Designing a minibinder against an AsnC family transcriptional regulator

The target is an AsnC family transcriptional regulator from Lentisphaerota.

Target sequence: MTTAIVLINVQRPKLKSVCEKVAEIQGISEVYTVAGEYDLVAMLKINDVTQMSKILTDRMSVIDGITHTRTLLALDVTAKKWTA

Starting binder sequence: SQEEIRSRAIGEAVEEIVEAEDEYAADLASGRKTRKQAFREYERAVERALRKFRNRVGRNDERMQRFARDMRRVALASFANEVEENGLGADDQ

Predicted structure:
Amino acid sequence: MTTAIVLINVQRPKLKSVCEKVAEIQGISEVYTVAGEYDLVAMLKINDVTQMSKILTDRMSVIDGITHTRTLLALDVTAKKWTA
Amino acid sequence: SQEEIRSRAIGEAVEEIVEAEDEYAADLASGRKTRKQAFREYERAVERALRKFRNRVGRNDERMQRFARDMRRVALASFANEVEENGLGADDQ
């Protein structure tokens, strides 16, 4: 299980519709509306890094109203486990 | 309201972590610091941001405590991998 945290900027009138569309993407477990430099924070959890890139490019980036994204990505390259 | 507290706390935490990532990348690009020194400073900045976050949202907010654990895991594991000469560090594209 790989987790990415996606930071999203949105055109103001489209915030609600973008939030709803992001929440519908398979692998998105939570979406938060935030204040400050970003407008939304989405938690993306999937098993395969190549699927993550596909989701970000094919599903998320095409949503009307998104102006910028930045992804904080954790990859298990040194065999470190994602445990609490 | 609690929702307002969450909104501001999440926003500030992610901004602080993004700034820490950018500073780490700049430190490595400049050559002024070793990877170990840059990572130690990054780690401290992440821990500081999340300590502030947890204090602001409160220990009773389990959803936000889970968010903090996930953020910490993402932020610190990615850089540990990069320190071991892996090209898939947090911001390496």

All structures here are computed, not measured, as is every verdict on whether a change strengthens, weakens or maintains binding.

The first variant is G11F/F67E. In the parent, the best design so far, binder Gly11 in helix 1 grazes target Val34 and Ala35, while Phe67 in helix 3 rests on the target's strand residues Tyr32, Val41 and Met43. The pair is predicted to be strongly deleterious, and no reliable pose is found. A large ring may not fit in place of glycine, and a carboxylate is poorly suited to a hydrophobic patch, but the two effects cannot be separated.

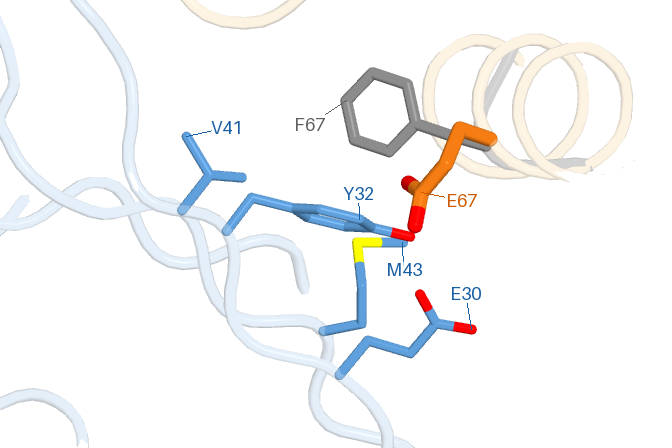
F67E, overlaid on the parent's pose, with the old side chain in gray, the new one in orange and target Glu30, Tyr32, Val41 and Met43 in blue. In every panel, a dashed line is a polar contact in that particular model; the text counts only contacts that most of the models share.

In S7R/D91M, one replacement falls on binder Ser7, which touches target Val34 and hydrogen bonds to the Ala35 backbone through both its hydroxyl and its main chain. The other falls on Asp91, a binder loop residue with no lasting target contact. Predicted affinity is essentially unchanged. Arg7 gives up the hydroxyl's bond but keeps the main-chain bond and the Val34 contact, which may be enough, and Met91 gains no partner.

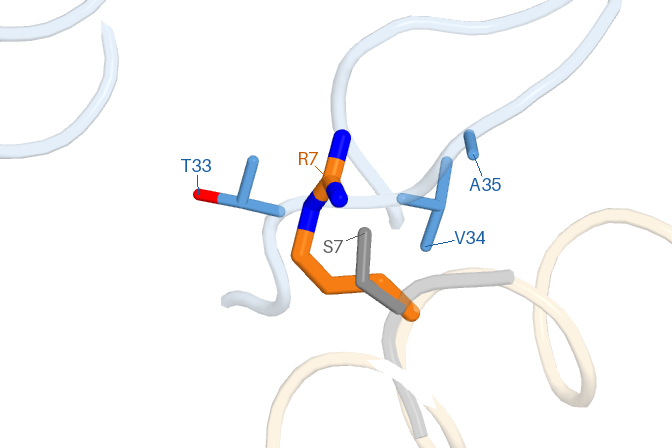
S7R beside target Thr33, Val34 and Ala35.

F67I alters only the binder ring that lies on target Tyr32, Val41 and Met43. This variant scores below the parent. Ile67 still touches Tyr32 and Met43 but no longer reaches Val41, and binder Ser7 adds a hydrogen bond to the backbone of target Thr33. Isoleucine preserves the hydrophobic character, so the likely shortcoming is shape: a smaller, branched side chain covers the patch less fully than a flat ring.

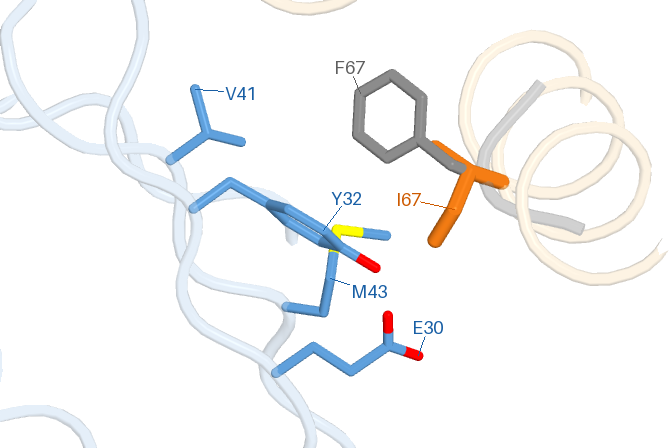
F67I among target Glu30, Tyr32, Val41 and Met43.

S7W puts tryptophan in place of the binder serine next to target Val34 and Ala35. Predicted affinity is much lower. Trp7 lies against target Thr33, Val34 and Ala35 and hydrogen bonds to the backbone of the latter two, while binder Glu15 loses touch with target Tyr38. These contacts do not readily explain so large a drop. Perhaps the rigid indole disturbs the seating of helix 1, whereas a flexible arginine can bend away.

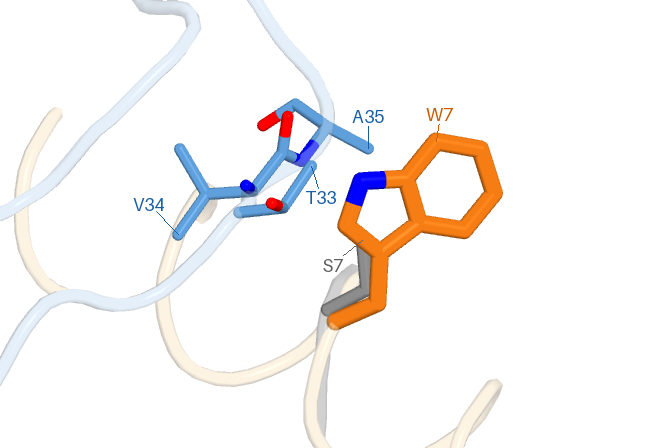
S7W with target Thr33, Val34 and Ala35.

Binder Glu21, in helix 1, forms a salt bridge with target Arg70, and E21S exchanges it for a short, uncharged residue. The replacement is predicted to be neutral. Ser21 only brushes Arg70, the pose moves, and binder Phe67 slips off target Val41, so losing that contact need not be costly in itself. The bridge may be dispensable because binder Asp22 also pairs with Arg70.

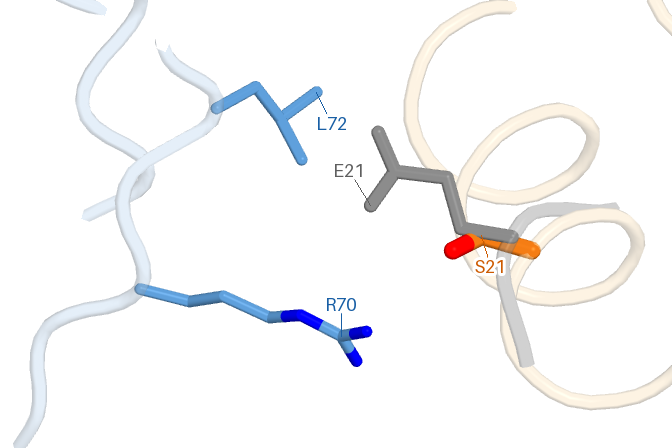
E21S near target Arg70 and Leu72.

M71R changes a methionine in binder helix 3 that nestles against target Ile5 and Leu72. The variant scores far below the parent, and the model cannot place it on the target with confidence. These aliphatic neighbors offer nothing to offset a charge, so the probable cause is the cost of stripping water from a guanidinium group.

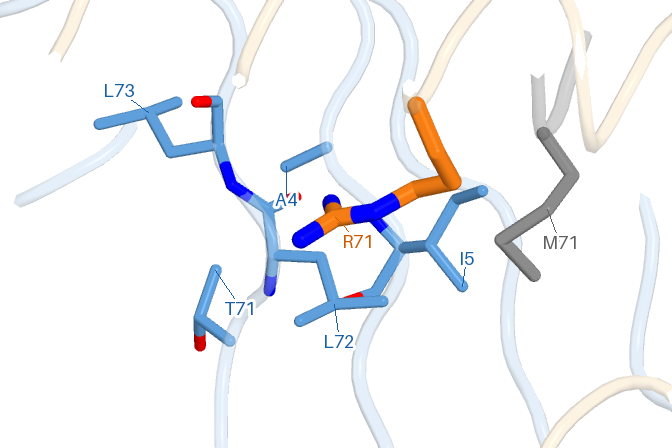
M71R, overlaid on the parent's pose, with target Ala4, Ile5, Thr71, Leu72 and Leu73.

D91W returns to the loop near the binder's C terminus, where the aspartate has no regular partner on the target. Predicted affinity stays level. Trp91 finds no stable contact either, which suggests that even a large hydrophobic group adds little on a segment that is not held against the target.

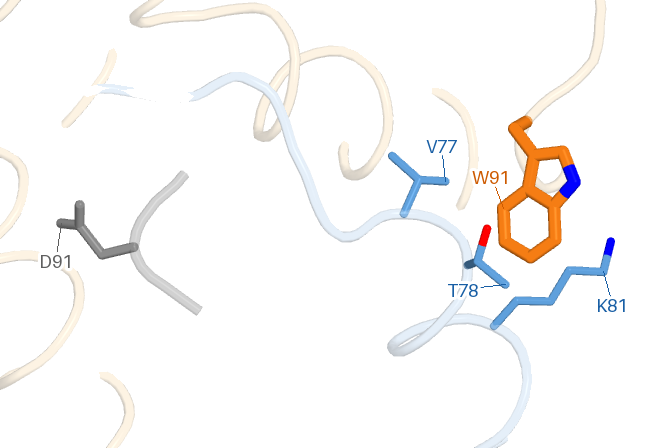
D91W, with the parent overlaid on the variant's pose, near target Val77, Thr78 and Lys81.

N55K adds a positive charge in binder helix 2, where Asn55 does not engage the target. The variant scores alongside the parent. Lys55 also lies outside the interface, and lysine is generally comfortable in a helix, so there is little apparent reason for a change.

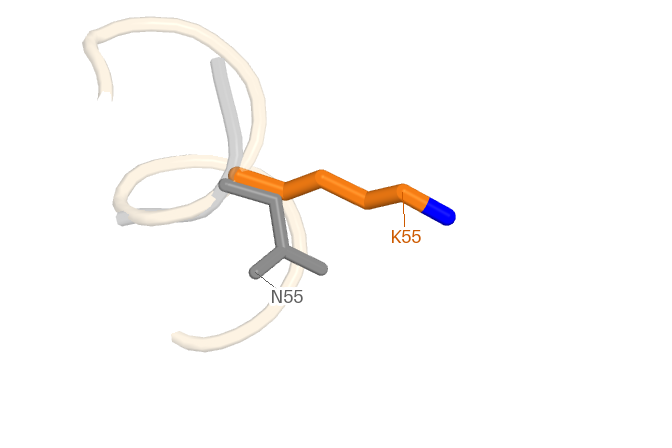
N55K, with no target residue near enough to be shown.

The next variant is E15D/A90P. Binder Glu15 lies against the target's loop residues Glu37 and Tyr38 and hydrogen bonds to the Glu37 backbone, while Ala90, in the binder's terminal loop, has no persistent contact. Together the replacements are predicted to be neutral. The pose shifts, and Asp15 touches target Gly36 and Glu37, keeping the backbone bond although its charge is close to that of Glu37. Pro90 remains unengaged. The retained bond may be why the shorter acid is tolerated.

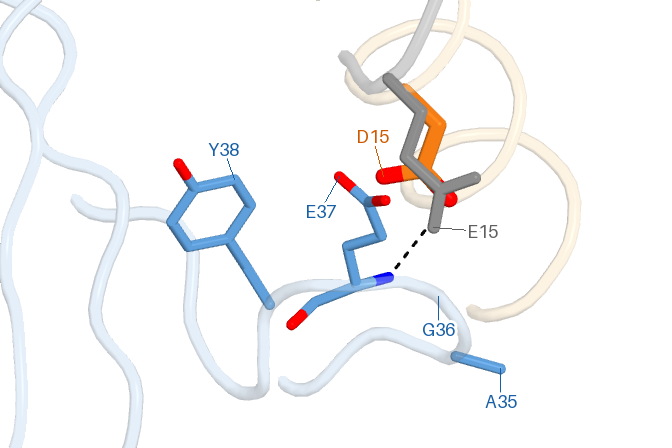
E15D beside target Ala35, Gly36, Glu37 and Tyr38.

M64Q substitutes a polar side chain of similar length for the helix 3 methionine that leans on target Tyr32. Predicted affinity is lower. Gln64 makes only glancing contact with the tyrosine, and binder Phe67 loses its contact with target Val41. An amide is probably a poorer partner for the aromatic ring than methionine's nonpolar, polarizable side chain.

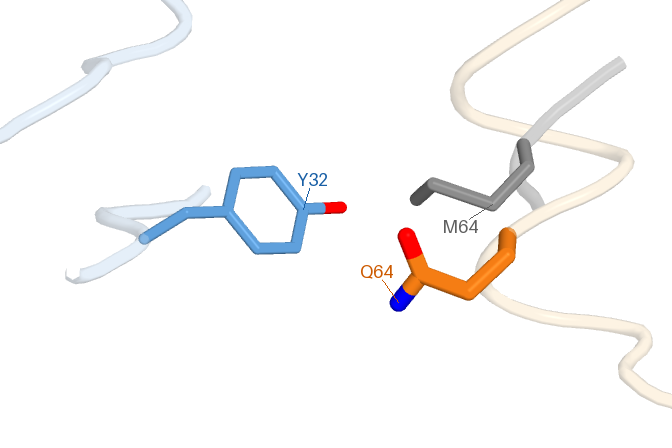
M64Q next to target Tyr32.

One residue earlier, binder Arg63 forms a salt bridge with target Glu30, and R63Q removes its charge. The replacement is predicted to be beneficial, and this variant becomes the parent. Gln63 hydrogen bonds to target Tyr32. Elsewhere, binder Arg73 bonds to target Thr3 and binder Ser7 to the backbone of target Thr33, though the latter bond also appeared in F67I, which fared poorly. A plausible reading is that a salt bridge at the edge of the interface is worth less than a well-placed bond to a tyrosine the binder already surrounds.

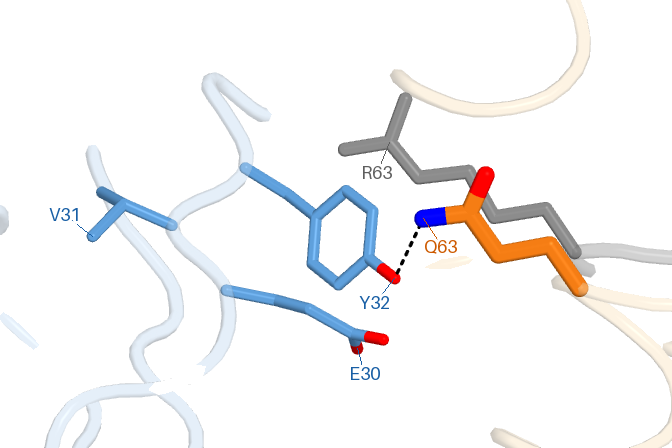
R63Q with target Glu30, Val31 and Tyr32.

E15D is now made alone. In the new parent, binder Glu15 touches target Gly36, Glu37 and Tyr38, bonding to the Glu37 backbone while lying near its negative side chain. The variant scores about even with the parent. Asp15 loses Tyr38 but retains both the bond and the nearby like charge. Binder Arg66 pairs with target Glu30, and binder Val14 comes away from target Val41. The two acids seem to serve this loop about equally well.

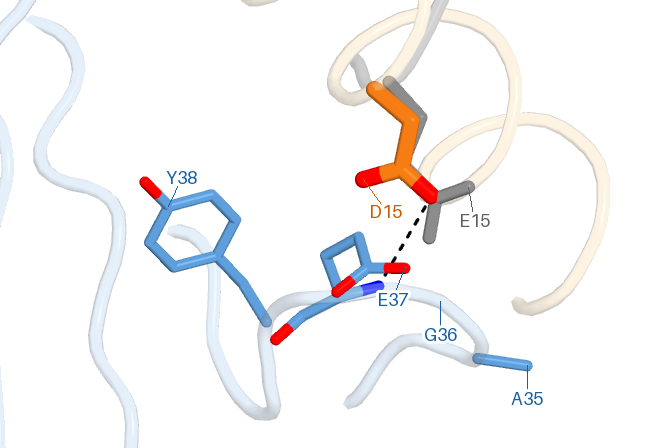
E15D in the R63Q background, with target Ala35, Gly36, Glu37 and Tyr38.

I10V/F67Y alters binder residues that approach one patch from different helices. Ile10 contacts target Tyr32, Val34 and Val41, and Phe67 contacts Tyr32, Val41 and Met43. The combination is predicted to be severely deleterious, leaving no trustworthy model of the complex. Valine could open a cavity and the tyrosine hydroxyl could be buried without a partner, but either replacement, or both, may be responsible.

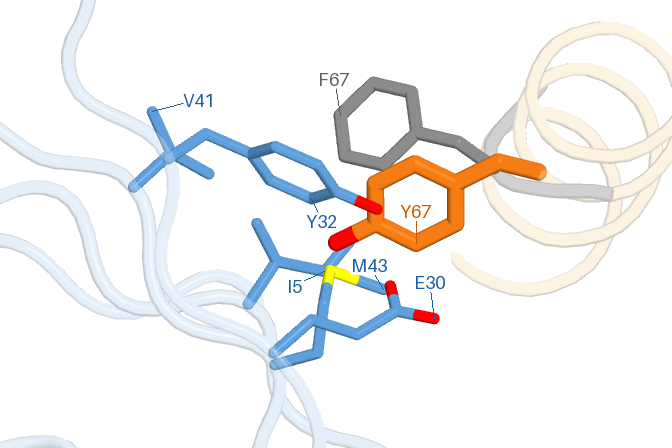
F67Y, overlaid on the parent's pose, with target Ile5, Glu30, Tyr32, Val41 and Met43.

E15D/M71L shortens the binder acid beside the target's Gly36 to Tyr38 loop and replaces the methionine that, in this parent, rests on target Ile5. Predicted affinity is higher, and both replacements pass into the new parent. Asp15 keeps its backbone bond and contact with target Glu37, Leu71 stays on Ile5, and binder Ala77 now meets target Ala74. Since E15D alone was neutral on the same parent, M71L is the likelier source of the gain, although it is not tested singly. Leucine, nonpolar like methionine but less flexible, may fit this site more snugly.

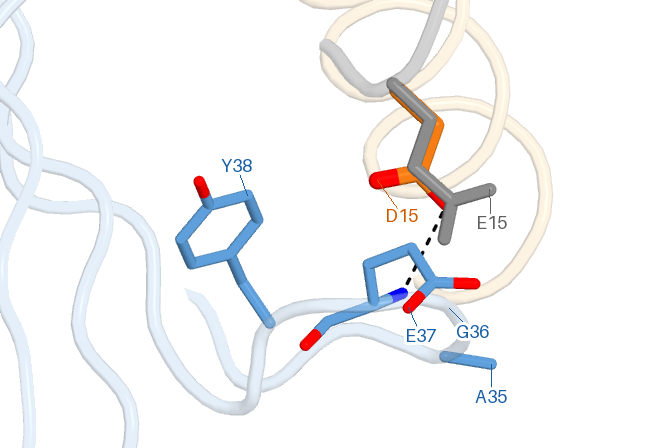
E15D as part of E15D/M71L, with target Ala35, Gly36, Glu37 and Tyr38.

In R8K/A80V, binder Arg8 in helix 1 only skims target Ala35, and Ala80 in helix 3 has no consistent contact. The pair is predicted to be neutral. Lys8 touches Ala35 just as lightly and Val80 gains no partner, so these conservative replacements probably lie too far toward the margin to matter.

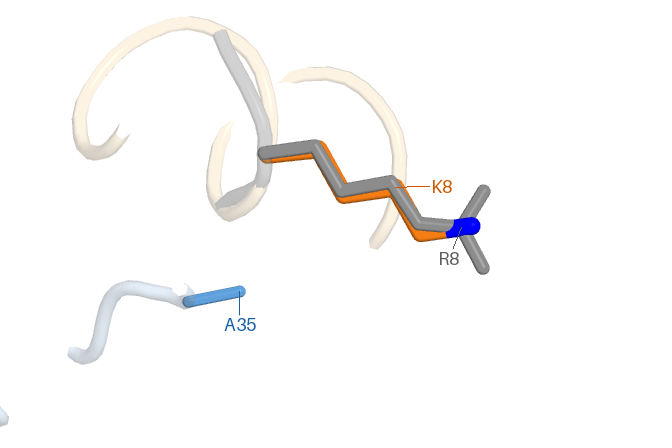
R8K near target Ala35.

A77L enlarges the helix 3 alanine that sits against target Ala74. Predicted affinity is about the same, and the parent is retained. Leu77 gives up Ala74 and makes only a faint contact with target Asp76, suggesting that the extra bulk finds no pocket to fill.

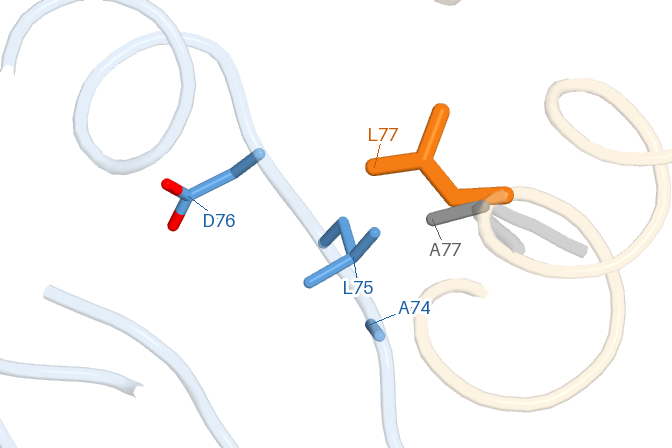
A77L beside target Ala74, Leu75 and Asp76.

The best design overall is E15D/R63Q/M71L, which has a confidently modelled interface and scores far above the starting binder.

Final binder sequence: SQEEIRSRAIGEAVDEIVEAEDEYAADLASGRKTRKQAFREYERAVERALRKFRNRVGRNDEQMQRFARDLRRVALASFANEVEENGLGADDQ

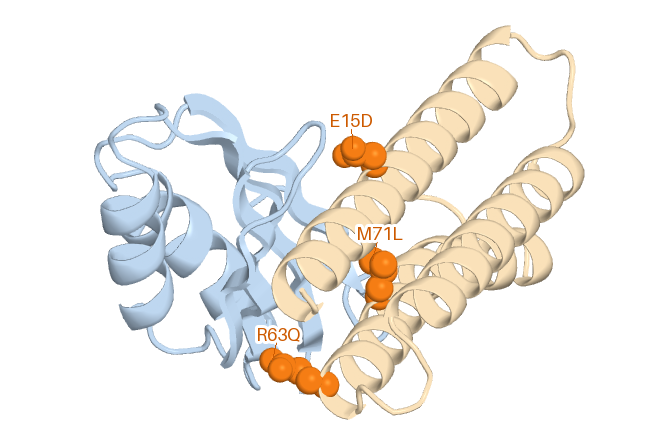
The final complex, with the target in pale blue, the binder in pale orange and the side chains changed by E15D/R63Q/M71L as orange spheres.

The predictions favor a binder that covers the target's hydrophobic strands with closely fitting nonpolar side chains from helices 1 and 3. Binder Ile10, Met64 and Phe67 gather around target Tyr32, with Phe67 extending to Val41 and Met43. Binder Val14 covers target Leu7 and Val41, while Leu71 and Val74 cover target Ile5 and its surroundings. Phenylalanine is the preferred residue among those tried at 67, methionine at 64 and, probably, leucine at 71. Positions 14 and 74 are untested, and position 10 is changed only as part of a pair.

Around this core, the models favor glutamine at binder position 63 to bond with target Tyr32, serine at 7 against the backbone of target Thr33 and Ala35, and either acid at 15 for the backbone of target Glu37. The salt bridges from binder positions 21 and 63 appear expendable, and the replacements tried at 8, 55, 77, 80, 90 and 91 make little predicted difference. The changes to avoid, on these predictions, are arginine at 71, glutamine at 64, isoleucine at 67, tryptophan at 7, and the combinations G11F/F67E and I10V/F67Y.